The starting design was a 94-residue minibinder against ferrous iron transport protein A from Rhodococcus sp. D2-41. Every structure and binding effect described here is a computational prediction, not a measurement.

Target sequence: MNLPRRRGGTGLAAAQVGVLVRLGAVEVDGTERLRLAEFGLRPGAVVTVLSHTAGGGRLVGFGANRIVLDRRTAGRLTVEGVA

Starting design: NPLDAFKDLPPEERNEAMAEAMVEVMDALEKLAEELEKKGIEANPPIVLVITPDGKGIPHFYPFFSKVTPEAEEEARRTIDEARKRFVERKKAQ

A model of the two together, with the target as the first chain:
């Protein structure tokens, strides 16, 4: 029953729902990085963590945009302290 | 488009329904990705976008997989369509 859950939460994947975070490095593959940047998800962006998926992904809000990221991708977006 | 069922809602209600749908679609795609990885097929769940209709926008989904075969892409498309339909049916029953 108590299988150790891999504590893999880093970056945005570890962010608490309901908080505001500032993105740092966006460490995803080039094509995905470009698409995230087109939606406004680039270093320095401030996003709201609105919800999570069952697998530990995150729904974030950035201005009018809503973006769902799987847990692995969310973990590759570093976050900084709330401003 | 199965999500057209929400287009007549007030903008805020439509945006919330679309965000809920996006989460459920991602849940389904995460399960598909796990199944594909068991078969040795690398898959990442897609990124989706809901544009908030603060006046005139219509929410869009922009799913993509990286590093997937055409077969996996087809299964992902079917998974998305099924999740959308299940979500719409559930919301109509509420």
């Amino acid at each position: 029953m108590n299988l150790p859950r891999r504590r893999g939460g880093t970056g945005l994947a570890a962010a608490q729902v309901g908080v505001l975070v500032r993105l740092g490095a966006v460490e995803v593959d080039g094509t995905e990085r470009l698409r995230l940047a087109e939606f406004g998800l680039r270093p320095g962006a401030v996003v709201t963590v609105l919800s999570h998926t069952a697998g530990g992904g995150r729904l974030v809000g950035f201005g009018a945009n809503r973006i769902v990221l799987d847990r692995r991708t969310a973990g590759r977006l570093t976050v900084e302290g709330v401003a | 488009n199965p999500l057209d069922a929400f287009k007549d809602l007030p903008p805020e209600e439509r945006n919330e329904a679309m965000a809920e749908a996006m989460v459920e679609v991602m849940d389904a795609l995460e399960k598909l990705a796990e199944e594909l990885e068991k078969k040795g097929i690398e898959a990442n769940p897609p990124i989706v976008l809901v544009i908030t209709p603060d006046g005139k926008g219509i929410p869009h989904f922009y799913p993509f997989f990286s590093k997937v075969t055409p077969e996996a892409e087809e299964e992902a498309r079917r998974t998305i369509d099924e999740a959308r339909k299940r979500f719409v049916e559930r919301k109509k029953a509420q």

The binder's first strand paired with the target's strand at R66 and V68. Its second helix laid M22, V23 and M26 across the target's sheet, while D27 and E30 hydrogen-bonded to the target's T53–G55 turn. On its second strand, Y62 and F64 met the target helix carrying E32, R35 and F39. This design was the first lead, and each trial mutated the current lead.

## Trial 1

Judged against the starting design, E30→D + V50→I + K67→E was predicted to diminish binding. The shorter helix residue D30 lost its hydrogen bonds to target T53 and G55. I50 touched target F39 and I67 but gave up strand pairing with R66. Position 67 made no lasting contact either way.

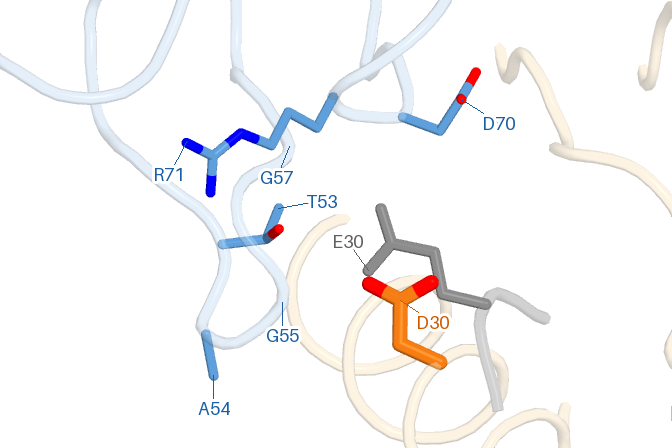
E30→D near target T53, G55 and R71, with the old side chain gray, the new orange and target residues blue. Dashes in these pictures mark polar contacts in a single prediction; the description keeps to bonds found in a majority of the models.

## Trial 2

The P45→F + P46→I + I58→K variant was a stronger predicted binder and became the current lead. F45 formed backbone hydrogen bonds with target D70, and I46 newly packed against target L36, L69 and T73. Proline lacks a backbone NH, so removing it plausibly helped the first strand pair, apparently in a register shifted by one residue. Binder E42 gained salt bridges to target R72 and R76, while K58 stayed out of contact.

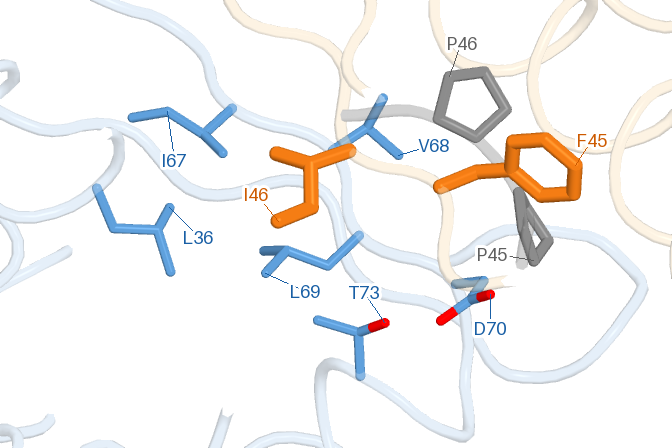
P45→F and P46→I with target L36, L69, D70 and T73.

## Trial 3

When A43→L + I51→F was introduced, the modelled complex was weaker. L43 only grazed the target. Loop residue F51 still touched target A64 but lost a backbone hydrogen bond to N65, and binder V23 came away from target T53 and L59.

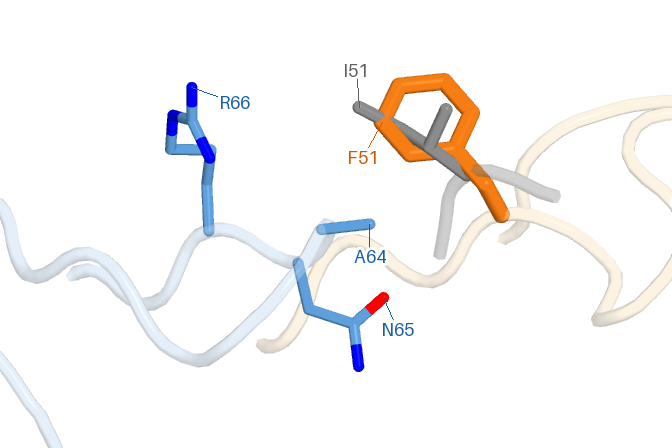
I51→F beside target A64, N65 and R66.

## Trial 4

The D27→N + E30→D + V50→F variant showed much poorer predicted binding. N27 and D30 kept their hydrogen bonds, though D30 no longer reached target D70. The bulkier F50 added target N65 to its F39 contact. These modest changes do not explain so large a loss.

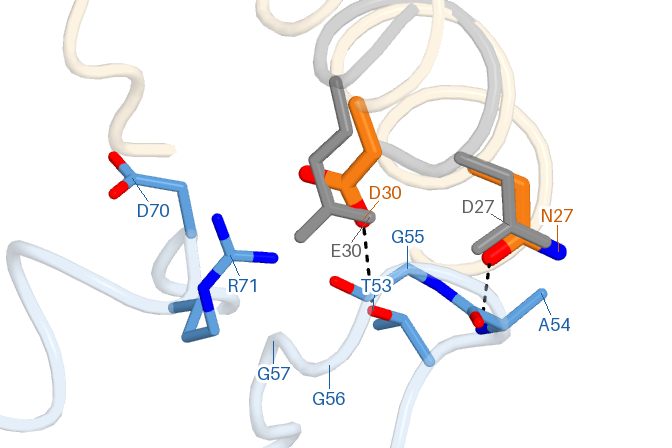
D27→N and E30→D around target T53–G57, D70 and R71.

## Trial 5

Against the current lead, M26→Q + D27→E diminished computed binding. M26 had spanned target T53, V68, L69 and D70, whereas Q26 touched only V68, suggesting that a polar amide suits this largely nonpolar patch poorly. E27 retained the hydrogen bond to target A54.

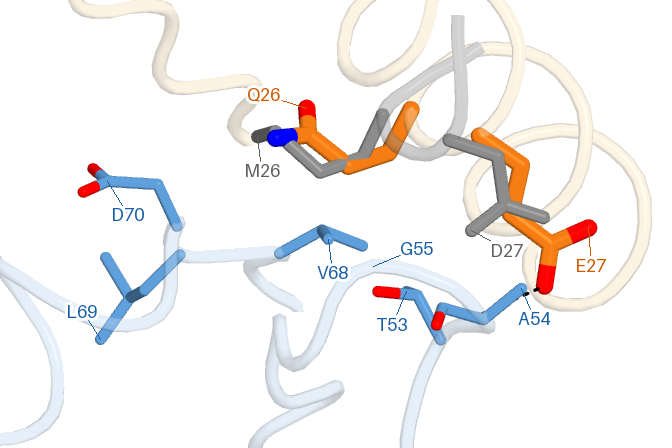
M26→Q and D27→E with target T53, A54, V68, L69 and D70.

## Trial 6

The A19→L + V50→I variant was predicted to bind more strongly and was carried forward. On the helix, A19 had hardly reached target R66, but L19 packed against both R66 and L59, possibly filling spare room. I50 kept valine's contact with target F39, and binder K67 gained a salt bridge to target D29. Neither mutation was tested alone.

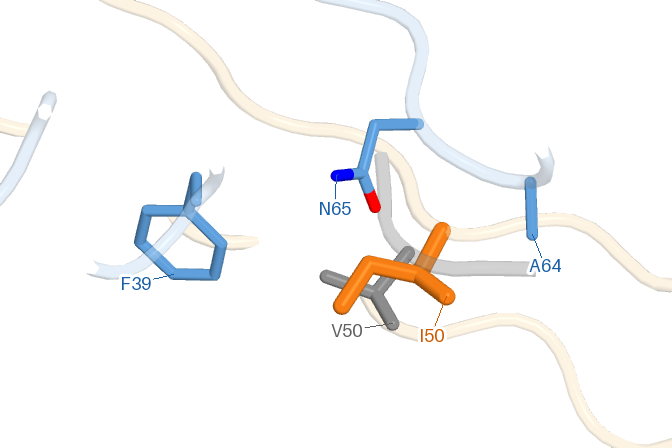
V50→I with target F39, A64 and N65.

## Trial 7

With A43→Q + I51→T, the predicted complex was weaker. Q43 gained a backbone hydrogen bond to target R72. The smaller T51 stayed paired with target A64 but lost isoleucine's packing against A64 and R66, which may have outweighed that gain.

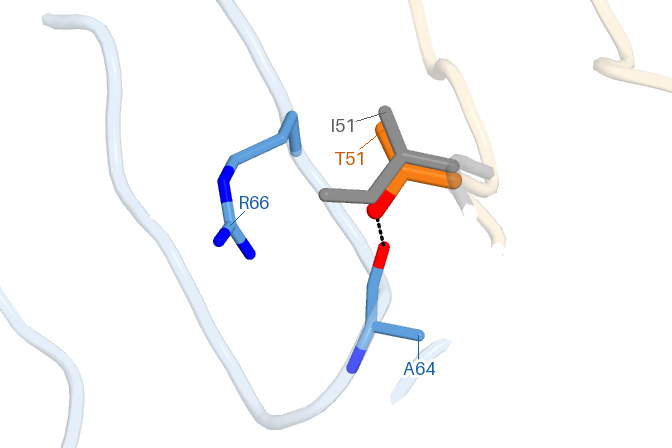
I51→T beside target A64 and R66.

## Trial 8

The N44→K variant showed far poorer predicted binding. On the first strand, N44 had lain loosely near target D70, R72, T73 and R76. K44 instead formed a salt bridge with target E32, while binder E30 lost target D70 and R71. A positive charge near those arginines may have unsettled the interface.

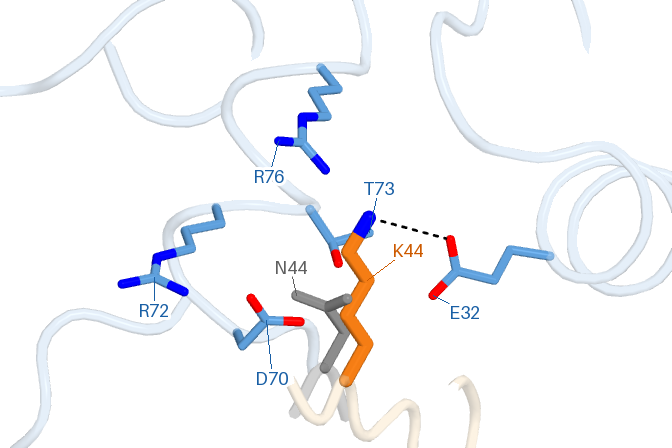
N44→K among target E32, D70, R72 and R76.

## Trial 9

Relative to the current lead, D27→E + I51→T was expected to diminish binding. E27 added contact with target T53, but T51 again lost packing against target A64 and R66, despite an extra hydrogen bond to A64. Binder E30 also let go of target D70 and R71.

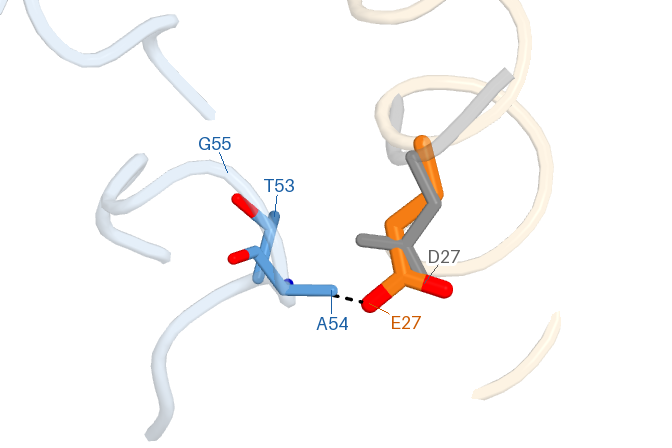
D27→E beside target T53, A54 and G55.

## Trial 10

The E42→K + Y62→F variant was a much weaker binder in the prediction. Reversing the charge at loop position 42 removed the salt bridges to target R72 and R76. F62 still packed against target F39, making the reversal the likelier cause.

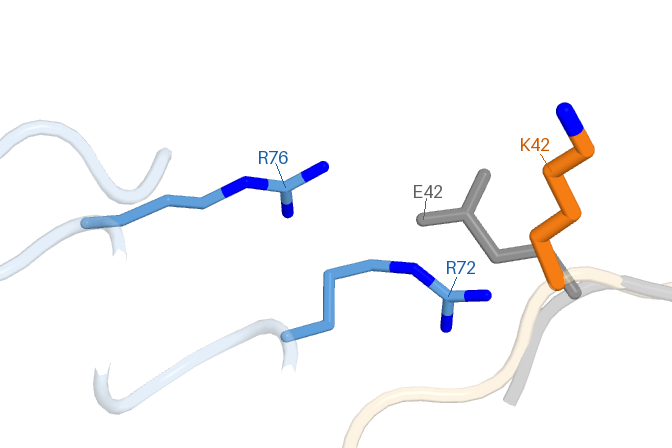
E42→K with target R72 and R76.

## Trial 11

When F45→N + V48→F was introduced, the computed complex was far weaker, and the binder shifted. N45 lost the pairing with target D70. V48 had fitted against target F39 and I67, but F48 left that site to binder L49, perhaps because the ring was too large.

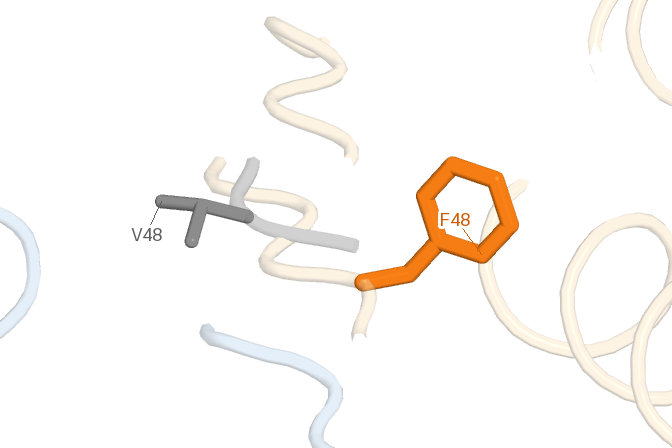
V48→F, with the old binder laid onto the new pose and no target residue near enough to draw.

## Trial 12

The F45→Y + Y62→D + F65→Y variant showed much poorer modelled binding. Y45 preserved the pairing with target D70, and Y65 made no lasting contact. D62 traded aromatic packing on target F39 for a salt bridge to R35, probably a poor exchange.

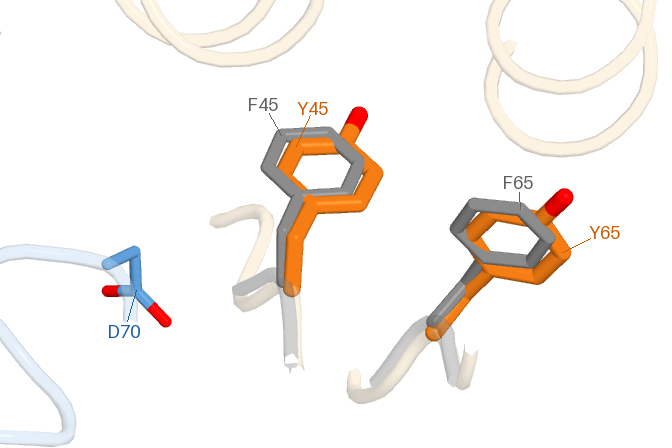
F45→Y and F65→Y, shown with target D70.

## Trial 13

Judged against the current lead, F45→V + I51→H + Y62→N sharply diminished predicted binding. V45 left target D70 for E32, H51 swapped target A64 and R66 for a hydrogen bond to N65, and N62 only brushed target F39. The first strand slipped back to its starting register.

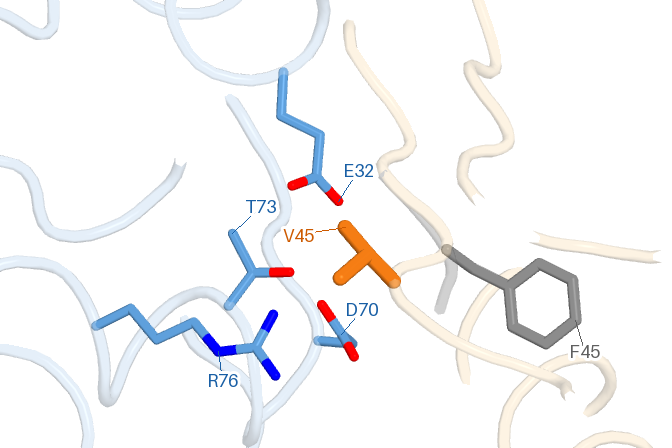
F45→V with target E32, D70, T73 and R76, the old binder laid onto the new pose.

## Trial 14

The A43→L + F64→L variant was predicted to be a far weaker binder. L43 again contributed little contact. L64 moved from target R35 and F39 to E32 and L36, and binder D27 lost target A54. The aromatic ring may help seat the binder against the target helix.

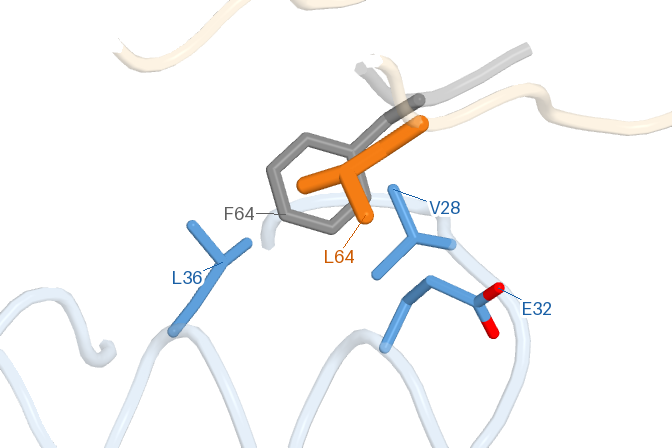
F64→L with target V28, E32 and L36, the old binder laid onto the new pose.

## Trial 15

When E30→W was introduced, the modelled complex was much weaker. E30 had hydrogen-bonded to target T53 and the backbone of G55, G57 and R71. W30 held no lasting contact, presumably because a bulky ring cannot replace a carboxylate in this polar niche.

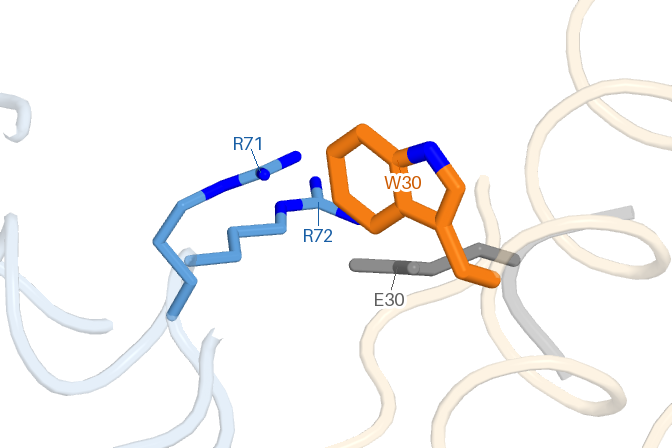
E30→W with target R71 and R72, the old binder laid onto the new pose.

## Trial 16

The E30→V + E42→Q variant showed far poorer computed binding. V30 could not make glutamate's hydrogen bonds, and neutral Q42 lost the salt bridges to target R72 and R76. Binder D27 picked up target T53 and G55, apparently without compensating.

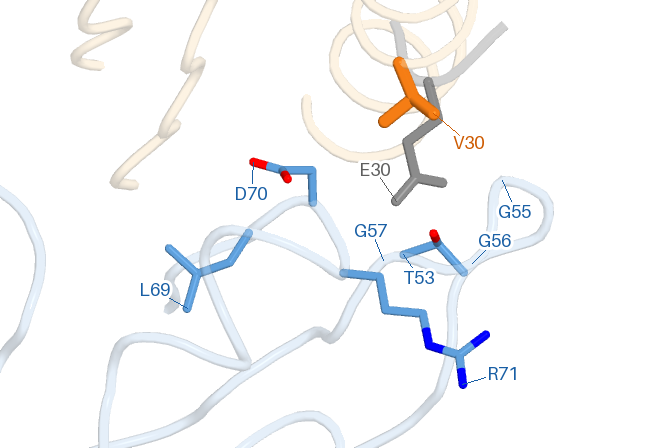
E30→V near target T53, G55, G57, D70 and R71.

## Trial 17

Against the current lead, I51→E improved predicted binding and was kept. E51 retained the pairing with target A64 and the packing on R66, and added a salt bridge to that arginine. Glutamate's length and charge probably both suit this site. The bridge from binder K67 to target D29 disappeared, so it seems dispensable.

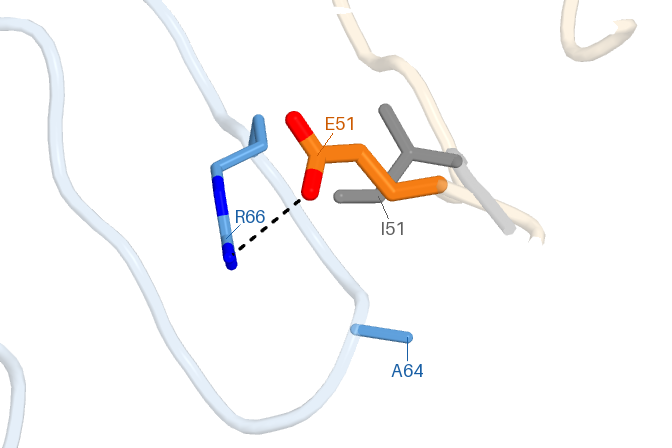
I51→E beside target A64 and R66.

## Trial 18

The Y62→D variant was a much weaker predicted binder. Y62 had packed against target R35 and F39, while D62 offered only a salt bridge to R35. Tested alone, this mutation suggested that charge cannot replace the ring's broad contact.

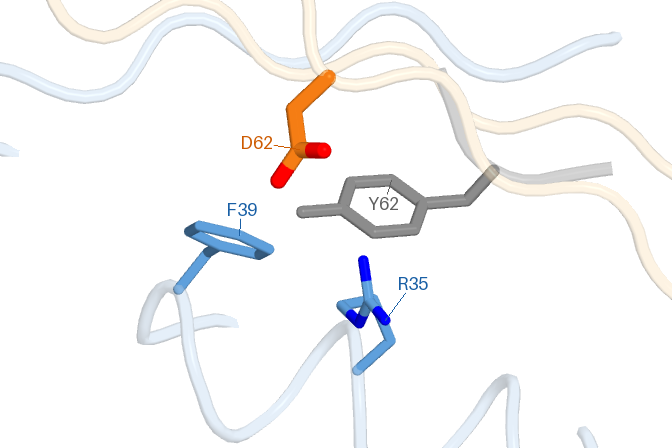
Y62→D with target R35 and F39, the old binder laid onto the new pose.

## The final design

The best design came from trial 17 and carried A19→L + P45→F + P46→I + V50→I + I51→E + I58→K. It was predicted to bind far better than the start, with a confidently modelled interface.

Final design: NPLDAFKDLPPEERNEAMLEAMVEVMDALEKLAEELEKKGIEANFIIVLIETPDGKGKPHFYPFFSKVTPEAEEEARRTIDEARKRFVERKKAQ

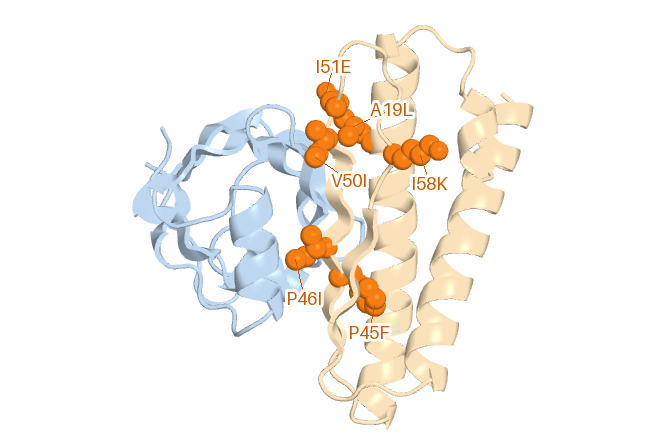
The final complex, with the target pale blue, the binder pale orange and side chains differing from the start as orange spheres.

## What the target wants

The predictions favored a binder strand without prolines at 45 and 46, its backbone paired with target D70, V68, R66 and A64 through positions 45, 47, 49 and 51. Aliphatic I46 and V48 covered the target's L36, F39, I67 and L69, while the binder helix supplied nonpolar L19, M22, V23 and M26. Aromatic residues at binder 62 and 64 suited the target helix around R35.

Acidic binder residues were favored around this core: E30 and D27 at the target's T53–G57 turn, E37 at its R72, E42 at R72 and R76, and E51 at R66.

The clearest things to avoid were tryptophan at binder 30, lysine at 44 and aspartate at 62, each costly alone. Shortening E30, removing the acid at 42, making 26 polar, or placing phenylalanine at 48 or 50 was also disfavored, though only in combination with other mutations. A new salt bridge accompanied a predicted gain at 51, where packing survived, but did not rescue variants that gave up other contacts.